Scientist: The chemical problem here is a mixed surface. The target, an NAD(P)H:quinone oxidoreductase from Enterobacteriaceae, offers greasy leucine, valine and tyrosine side chains on its helices, but charged residues sit among them and nearby loops expose backbone that wants hydrogen-bond partners. How does a three-helix-rich minibinder of 93 residues satisfy all of that?

Colleague: By matching each patch separately, as far as the models can tell. Every structure and outcome we discuss is computed, not measured, so whether any of these designs really binds is unknown.

Scientist: These are the two chains.
Target sequence: MIAITGATGQLGHYVIESLMKTVPASQIVAIVRNPAKAQALTAQGITVRQADYGDEAALTSALQGVEKTTADLFQRSGSTCPAAS
Starting binder, the first template: SSSEKKRVKLVKHTDAMIDVLDDMVDDMSDEPDEEAKKAFLEAAAAVVTSAGNKEKFENAYKKVKKLAGKNPKAAKKMGKLEKPKNAILDIIS

Modelled complex:
């Protein structure tokens, strides 16, 4: 499960569109401040969770069960460098 | 979970950058050069999606700075990115 923040802005839409080329909508969670703005995301089959990004406790709750976020989409997922193996 | 707290802080600061970058994308909409607008959007997306990798994050940030410098409104907003950028680098270094 992958959480996308800022999902209702232009940048968030671009990130989601790019991600959906390789990841099904059912694996995406949009973390939004105002769920009323997220109707287009829900229509795409994306799960919406509400959190104020300034509230770390709310973010912790919203990120439950999430393996990756926007910030770490391009990290190496368990890959080793050729020199390491 | 200290790694959960680290992730939460990383997300918080990345979102602060997203807010500024979205405004800068709006500023760049005035650019007649469609390729420059697209390049900026791509570089901005790379900044916020690469915050877990110092090398990729710094490279993407340099591209954003270079492209934003073409637009006076966007260039003025570059300073707003310094605080969240430094916070992210502090977390991932």
């Amino acid at each position: 499960m992958i959480a996308i923040t800022g999902a209702t802005g232009q940048l968030g839409h671009y990130v989601i569109e790019s991600l959906m080329k390789t990841v099904p909508a059912s694996q995406i969670v949009a973390i939004v401040r105002n769920p009323a703005k997220a109707q287009a995301l829900t229509a795409q089959g994306i799960t919406v969770r509400q959190a104020d990004y300034g509230d770390e406790a709310a973010l912790t709750s919203a990120l439950q069960g999430v393996e990756k976020t926007t910030a770490d989409l391009f990290q190496r997922s368990g890959s080793t460098c050729p020199a390491a193996s | 979970s200290s790694s959960e707290k680290k992730r939460v802080k990383l997300v918080k600061h990345t979102d602060a950058m997203i807010d500024v970058l979205d405004d800068m994308v709006d500023d760049m909409s005035d650019e007649p050069d469609e390729e420059a607008k697209k390049a900026f959007l791509e570089a901005a997306a790379a900044v916020v999606t690469s915050a877990g990798n110092k090398e990729k994050f710094e490279n993407a940030y340099k591209k954003v700075k270079k492209l934003a410098g073409k637009n006076p409104k966007a260039a003025k907003k570059m300073g707003k990115l310094e605080k969240p950028k430094n916070a992210i680098l502090d977390i991932i270094s």
The first candidate makes three edits: alanine in place of Arg7, valine in place of Ile18 (both on the binder's first helix), and valine in place of Leu41 on its second. What happens?

Colleague: It is predicted to impair binding, so the template stays. The side chain of Arg7 hydrogen-bonds to the backbone of the target's Val66 and Glu67; Ala7 only grazes Leu63 and Thr69. Val18 trades target Leu11 for Gly6, and Val41 keeps Tyr14 but loses Leu11. Shorter side chains probably reach less, though three edits together can't be ranked.

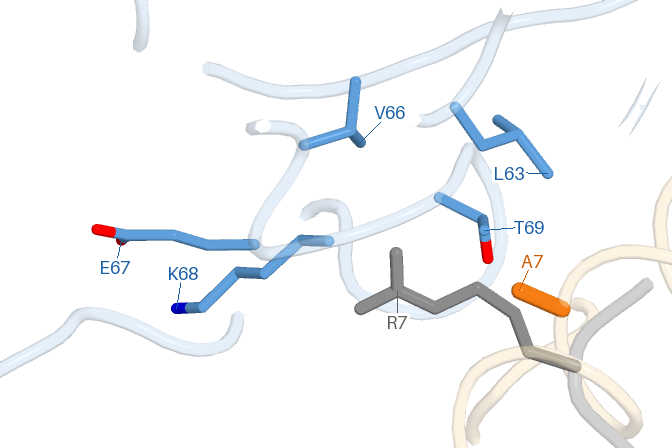
Alanine in place of Arg7, near target residues Leu63, Val66, Glu67 and Thr69, with the old side chain gray, the new one orange and the target's residues blue. Each close-up shows one of several predicted models, with close polar atoms joined by dashes; the text follows the consensus of the predictions, so the two can differ.

Scientist: What about threonine in place of Ile18, alone?

Colleague: Predicted affinity holds about level, and the template is unchanged. Ile18 rests against the target's Leu11, and so does Thr18. The two side chains are similar in size, which may be why the swap costs so little.

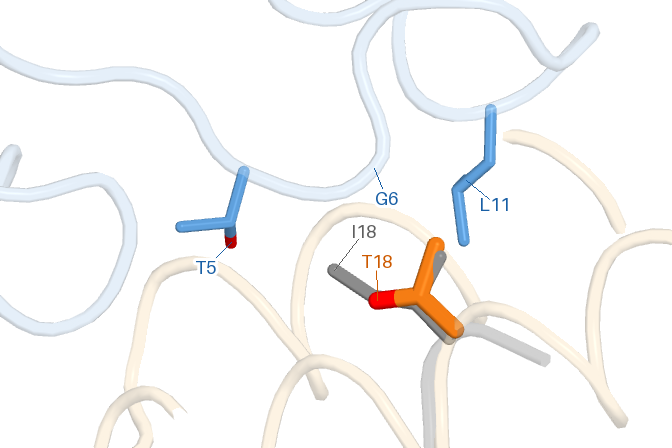
Threonine in place of Ile18, near target residues Thr5, Gly6 and Leu11.

Scientist: The next candidate pairs alanine in place of Asp15, on the first helix, with serine in place of Gly52, in the loop after the second.

Colleague: This pair is predicted to improve binding, and it becomes the template. Ala15 still touches the target's Tyr53, as Asp15 does. Ser52 keeps the backbone hydrogen bond to Ala71, adds one from its side chain to that residue's backbone, and meets Asp72. The extra polar contact plausibly helps, but the pair doesn't separate the two edits.

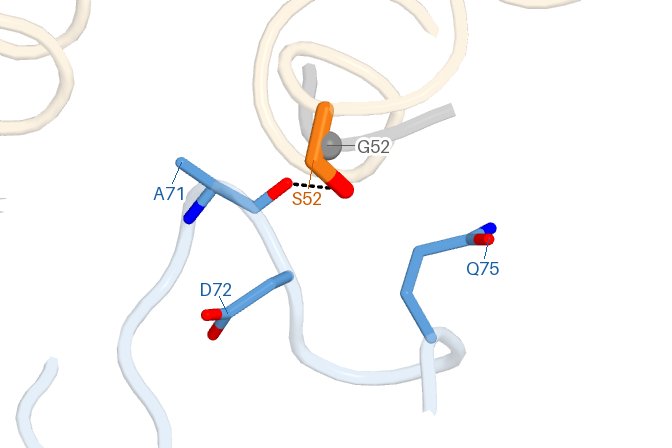
Serine in place of Gly52, near target residues Ala71, Asp72 and Gln75.

Scientist: Position 15 now holds alanine. Suppose leucine goes in place of Ala15?

Colleague: That edit is expected to hurt, so the template stands. Leu15 keeps Tyr53 and gains the target's Thr5, while Ser52 picks up a hydrogen bond to Gln75. The only contact lost is between the binder's Val48 and target Thr70. The contacts don't really explain the drop.

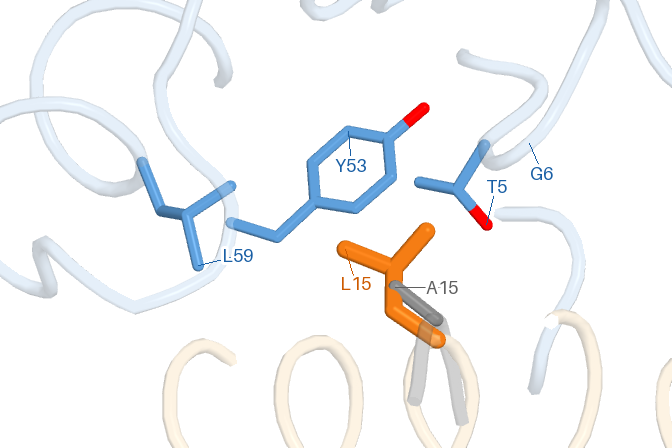
Leucine in place of Ala15, near target residues Thr5, Gly6, Tyr53 and Leu59.

Scientist: And arginine in place of Lys12, also on the first helix?

Colleague: No real change is predicted, and the template remains. Lys12 forms a salt bridge with the target's Glu56, and Arg12 forms one too. Keeping the positive charge is the likely reason.

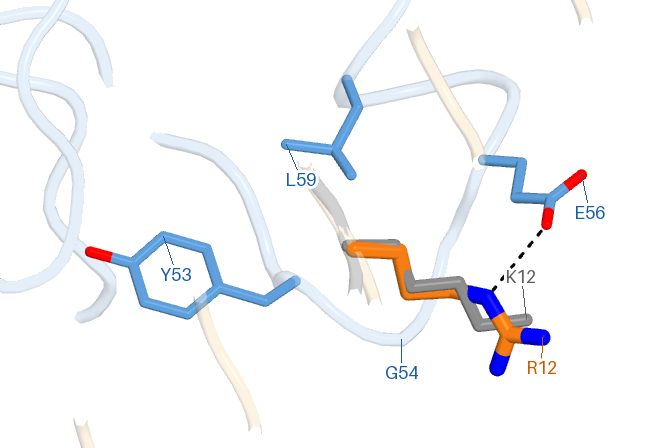
Arginine in place of Lys12, near target residues Tyr53, Gly54, Glu56 and Leu59.

Scientist: Now two edits: serine in place of Asp19 on the first helix, and histidine in place of Ala51 in the loop.

Colleague: Together they are predicted to destabilize the complex, and the template is kept. Asp19 has a salt bridge with the target's Arg33; uncharged Ser19 can't replace it and finds no steady contact. His51 still touches target Ala71, but the backbone hydrogen bonds that binder residues 51 and 52 make there both disappear. Either change could contribute.

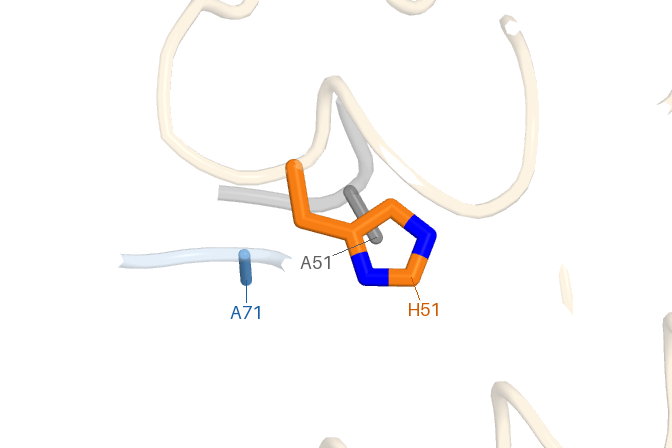
Histidine in place of Ala51, near target residue Ala71.

Scientist: Next, isoleucine in place of Arg7, arginine in place of Lys12 and glycine in place of Leu41.

Colleague: Predicted affinity falls sharply; the template doesn't move. Ile7 touches the target's Thr69 but loses Arg7's hydrogen bond to the Val66 backbone. Gly41 has no side chain to fill the space against Leu11 and Tyr14. Arg12 keeps its salt bridge with Glu56 and was neutral alone, so suspicion falls on the other two, without dividing the blame.

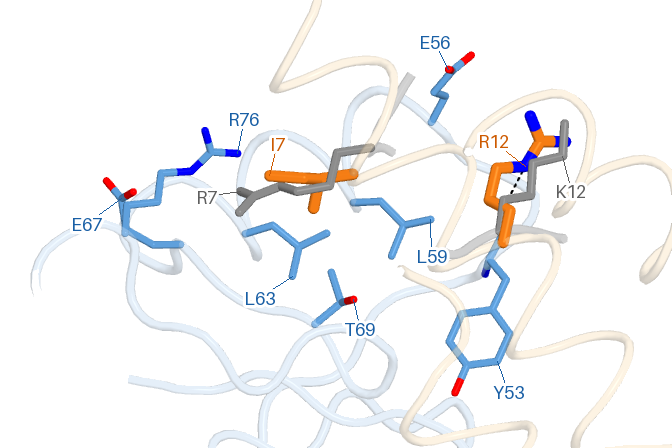
Isoleucine in place of Arg7 and arginine in place of Lys12, near target residues Tyr53, Glu56, Leu63 and Thr69.

Scientist: What if histidine replaces Ala15 and tyrosine replaces Ile18?

Colleague: The prediction is roughly a tie, so the template stays. His15 keeps the contact with Tyr53. Tyr18 swaps the target's Thr5 for Gly6 and Gly12, holds Leu11, and hydrogen-bonds to the backbone of Gly9 and Gly12. Against that, the Asp19 salt bridge with Arg33 is lost. Gains and losses may roughly cancel.

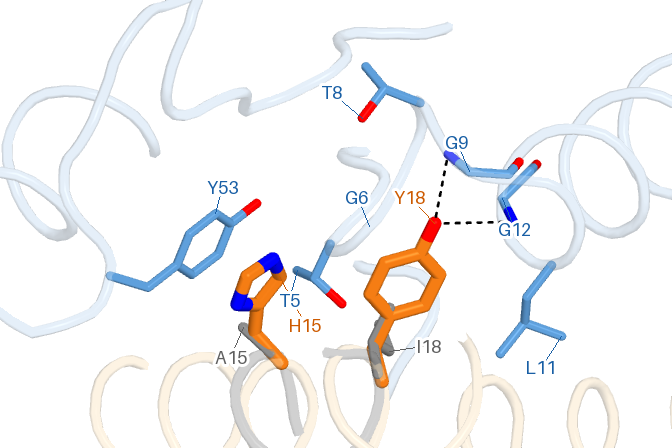
Tyrosine in place of Ile18 and histidine in place of Ala15, near target residues Gly9, Leu11, Gly12 and Tyr53.

Scientist: Another trio: arginine in place of Ala15, asparagine in place of Asp19, and proline in place of Ser50 in the loop.

Colleague: It is predicted to impair binding badly, leaving the template as it was. The whole binder shifts on the target. Pro50 now presses on Ile2, Ile4, Thr69 and Thr70, where Ser50 hardly meets Ala71. Arg15 still touches Tyr53, but neutral Asn19 loses the salt bridge with Arg33. With the binder moved, no single edit can be held responsible.

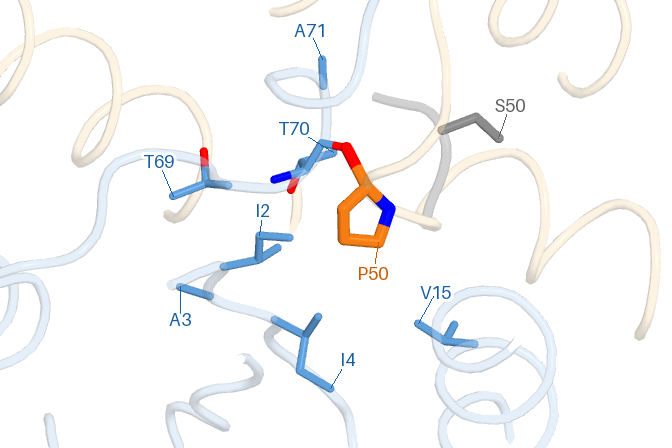
Proline in place of Ser50, with the old binder laid onto the new pose, near target residues Ile2, Ile4, Thr69 and Thr70.

Scientist: Then proline in place of Ala15, leucine in place of Ile18 and aspartate in place of Leu41?

Colleague: A large loss is predicted, and the template survives. Pro15 retains Tyr53, and Leu18 retains the target's Leu11 but not Thr5. Asp41 makes only faint contact with Leu11 and Tyr14, where Leu41 sits firmly. A charge suits that greasy spot poorly, and proline can disturb a helix; the trio can't tell us which matters more.

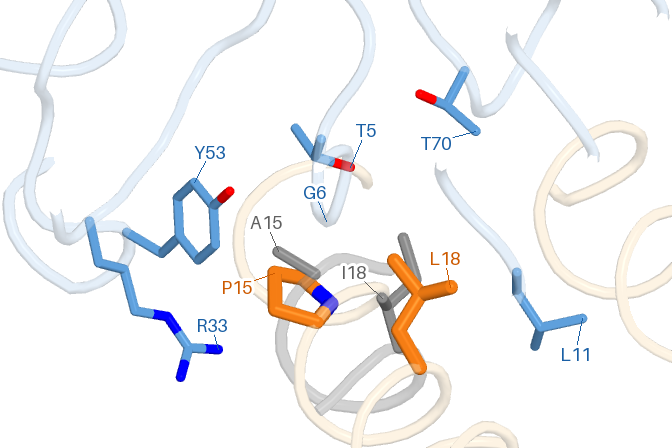
Leucine in place of Ile18 and proline in place of Ala15, near target residues Thr5, Leu11 and Tyr53.

Scientist: A single edit now: leucine in place of Val25, towards the end of the first helix.

Colleague: It is predicted to stabilize the complex and becomes the template. Val25 touches the target's Gln10; Leu25 touches Gln10 and Leu11. The longer greasy side chain probably earns the gain, even though Leu41 gives up its own contact with Leu11.

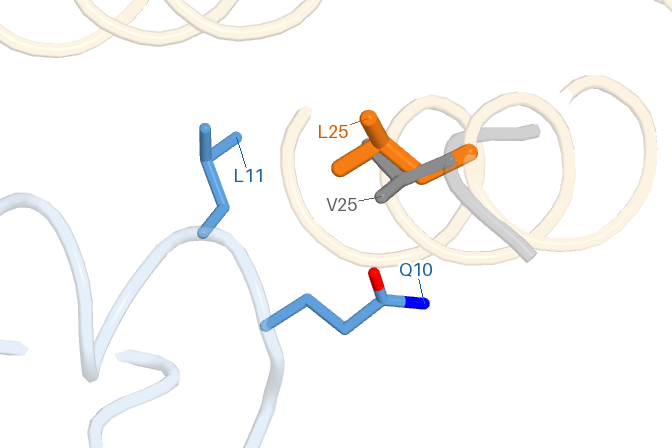
Leucine in place of Val25, near target residues Gln10 and Leu11.

Scientist: On that template, try glutamine in place of Glu4, arginine in place of Lys12 and glycine in place of Asn53 in the loop.

Colleague: The trio is expected to hurt, so the template holds. Gln4 grazes the target's Thr60 just as Glu4 does, and Arg12 keeps the Glu56 salt bridge. Gly53 drops a faint contact with Gln75 and Arg76. Arg7 also exchanges a hydrogen bond to the Leu63 backbone for one to Glu67. None of this clearly accounts for the result.

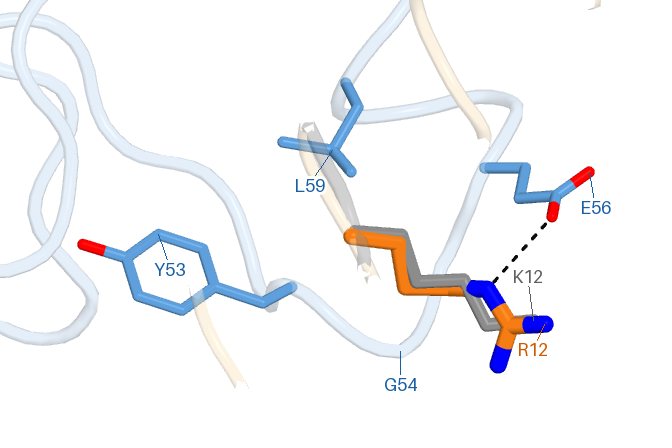
Arginine in place of Lys12, near target residues Tyr53, Gly54, Glu56 and Leu59.

Scientist: How about phenylalanine in place of Val8 on the first helix, with valine in place of Ala51?

Colleague: Predicted affinity drops steeply, and the template is retained. Phe8 keeps the target's Glu56 and Leu59 but loses Thr60. Val51 still touches Ala71 without the backbone hydrogen bond, and binder Leu10 loses Ala71 as well. Extra bulk may fit badly at one or both positions.

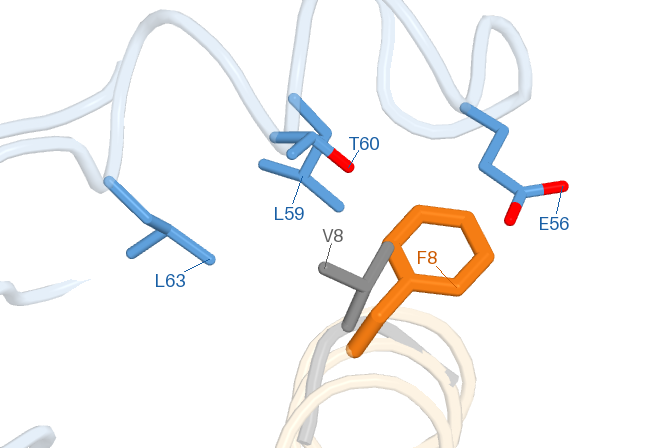
Phenylalanine in place of Val8, near target residues Glu56, Leu59, Thr60 and Leu63.

Scientist: And tyrosine in place of Thr49, near the end of the second helix?

Colleague: This one is predicted to weaken binding, so the template stays put. Thr49 touches the target's Val15, Leu73 and Phe74, and its backbone hydrogen-bonds with the last two. Tyr49 gains Thr70 but loses Leu73 and those backbone bonds, as well as the one at Ala51. The larger side chain is probably too big here.

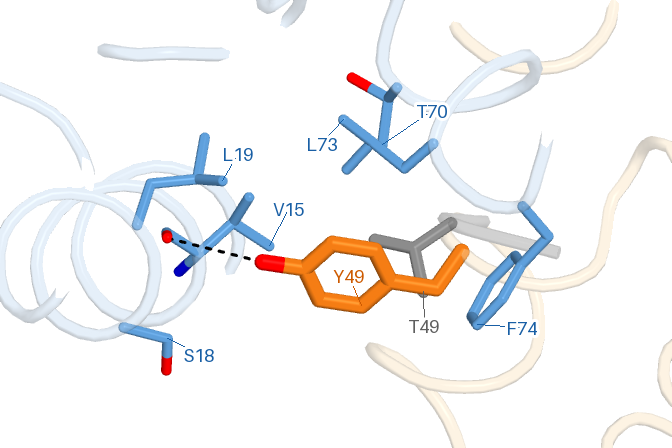
Tyrosine in place of Thr49, near target residues Val15, Thr70, Leu73 and Phe74.

Scientist: Next come arginine in place of Ala15, leucine in place of Ile18 and aspartate in place of Asn53.

Colleague: The set is predicted to be far worse than the template, which is kept. Arg15 reaches the target's Thr5, Gly6 and Tyr53 but lies close to Arg33, and Asp19 loses its salt bridge there. Leu18 holds Leu11, while Asp53 finds no steady contact. Repulsion between like charges is a reasonable suspect, though not an isolated one.

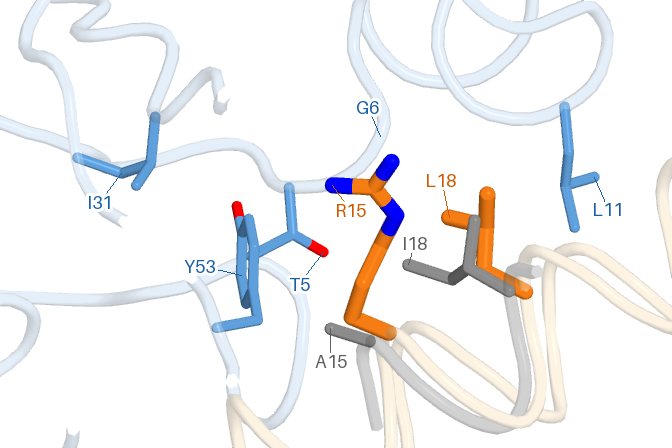
Arginine in place of Ala15 and leucine in place of Ile18, near target residues Thr5, Gly6, Leu11 and Tyr53.

Scientist: What about arginine in place of Val8 and phenylalanine in place of Thr14, both on the first helix?

Colleague: Binding is predicted to suffer heavily; the template is unchanged. Yet Arg8 keeps Val8's contacts, adds Leu63 and forms a salt bridge with the target's Glu56. Phe14 still touches Ala71, which Leu10 loses. The contacts leave so large a drop unexplained.

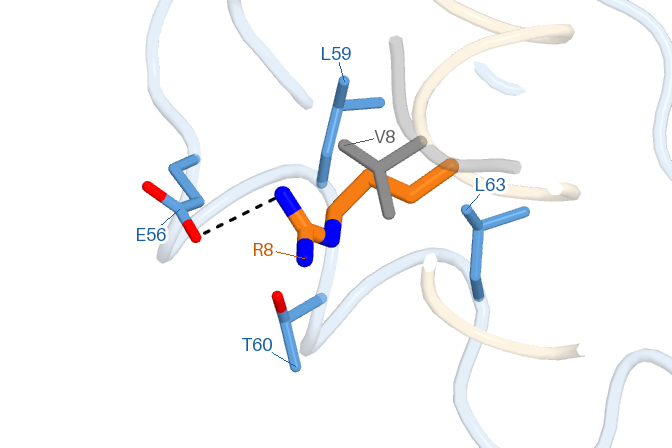
Arginine in place of Val8, near target residues Glu56, Leu59, Thr60 and Leu63.

Scientist: Now phenylalanine in place of Ala45 on the second helix, tyrosine in place of Lys56 on the third, and valine in place of Ala74 on the fourth.

Colleague: The trio is expected to help, and it becomes the template. Ala45 touches only the target's Tyr14; Phe45 covers Tyr14, Val15 and Ser18. Tyr56 makes only faint contact, with Phe74 and Ser77, and residue 74 has no steady contact before or after. The broader aromatic surface at 45 is the likeliest source, but the edits weren't separated.

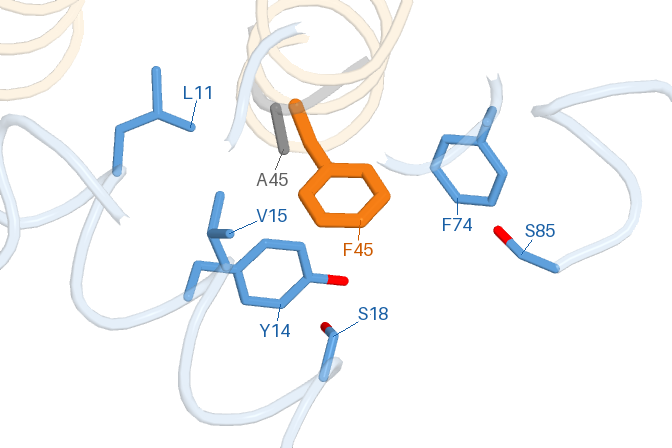
Phenylalanine in place of Ala45, near target residues Tyr14, Val15 and Ser18.

Scientist: Where does that leave the overall best?

Colleague: It is this last template, predicted to be far better than the starting binder. It carries Ala15, Leu25, Phe45, Ser52, Tyr56 and Val74.
Final binder: SSSEKKRVKLVKHTAAMIDVLDDMLDDMSDEPDEEAKKAFLEAAFAVVTSASNKEYFENAYKKVKKLAGKNPKVAKKMGKLEKPKNAILDIIS

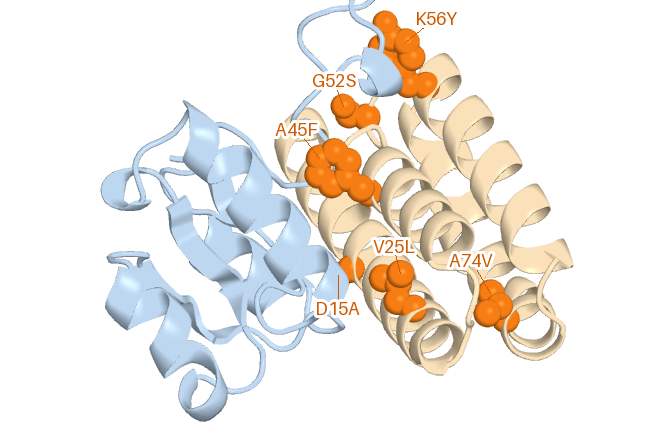
The whole final complex, with the target pale blue, the binder pale orange, and the side chains that differ from the start shown as orange spheres.

Scientist: So what does this target want from a binder?

Colleague: The predictions favor greasy side chains against the target's Leu11 and Tyr14. Leucine at 25 is the clearest case, since it was tested alone. Phenylalanine at 45 looks useful, and leucine at 41 seems worth keeping: valine, glycine and aspartate there all came in losing sets.

Scientist: And the charged and polar positions?

Colleague: They favor a positive charge at 12, facing Glu56, where lysine and arginine look interchangeable. Arginine at 7 suits the exposed backbone around Leu63 and Val66. Aspartate at 19 pairs with Arg33, though one candidate lost that bridge without a predicted penalty. Serine at 52 is promising beside Ala71, but it arrived with another edit.

Scientist: What should be avoided?

Colleague: Bulk at 49, where tyrosine alone was predicted to hurt, and probably at 8 and 51, where larger residues appeared only in losing pairs. At 15, keep alanine: leucine lost alone, arginine and proline lost in sets, and histidine merely tied alongside Tyr18. Position 18 is more forgiving, since threonine alone made no difference. And more contacts don't guarantee a better prediction, as Leu15 and Arg8 both show.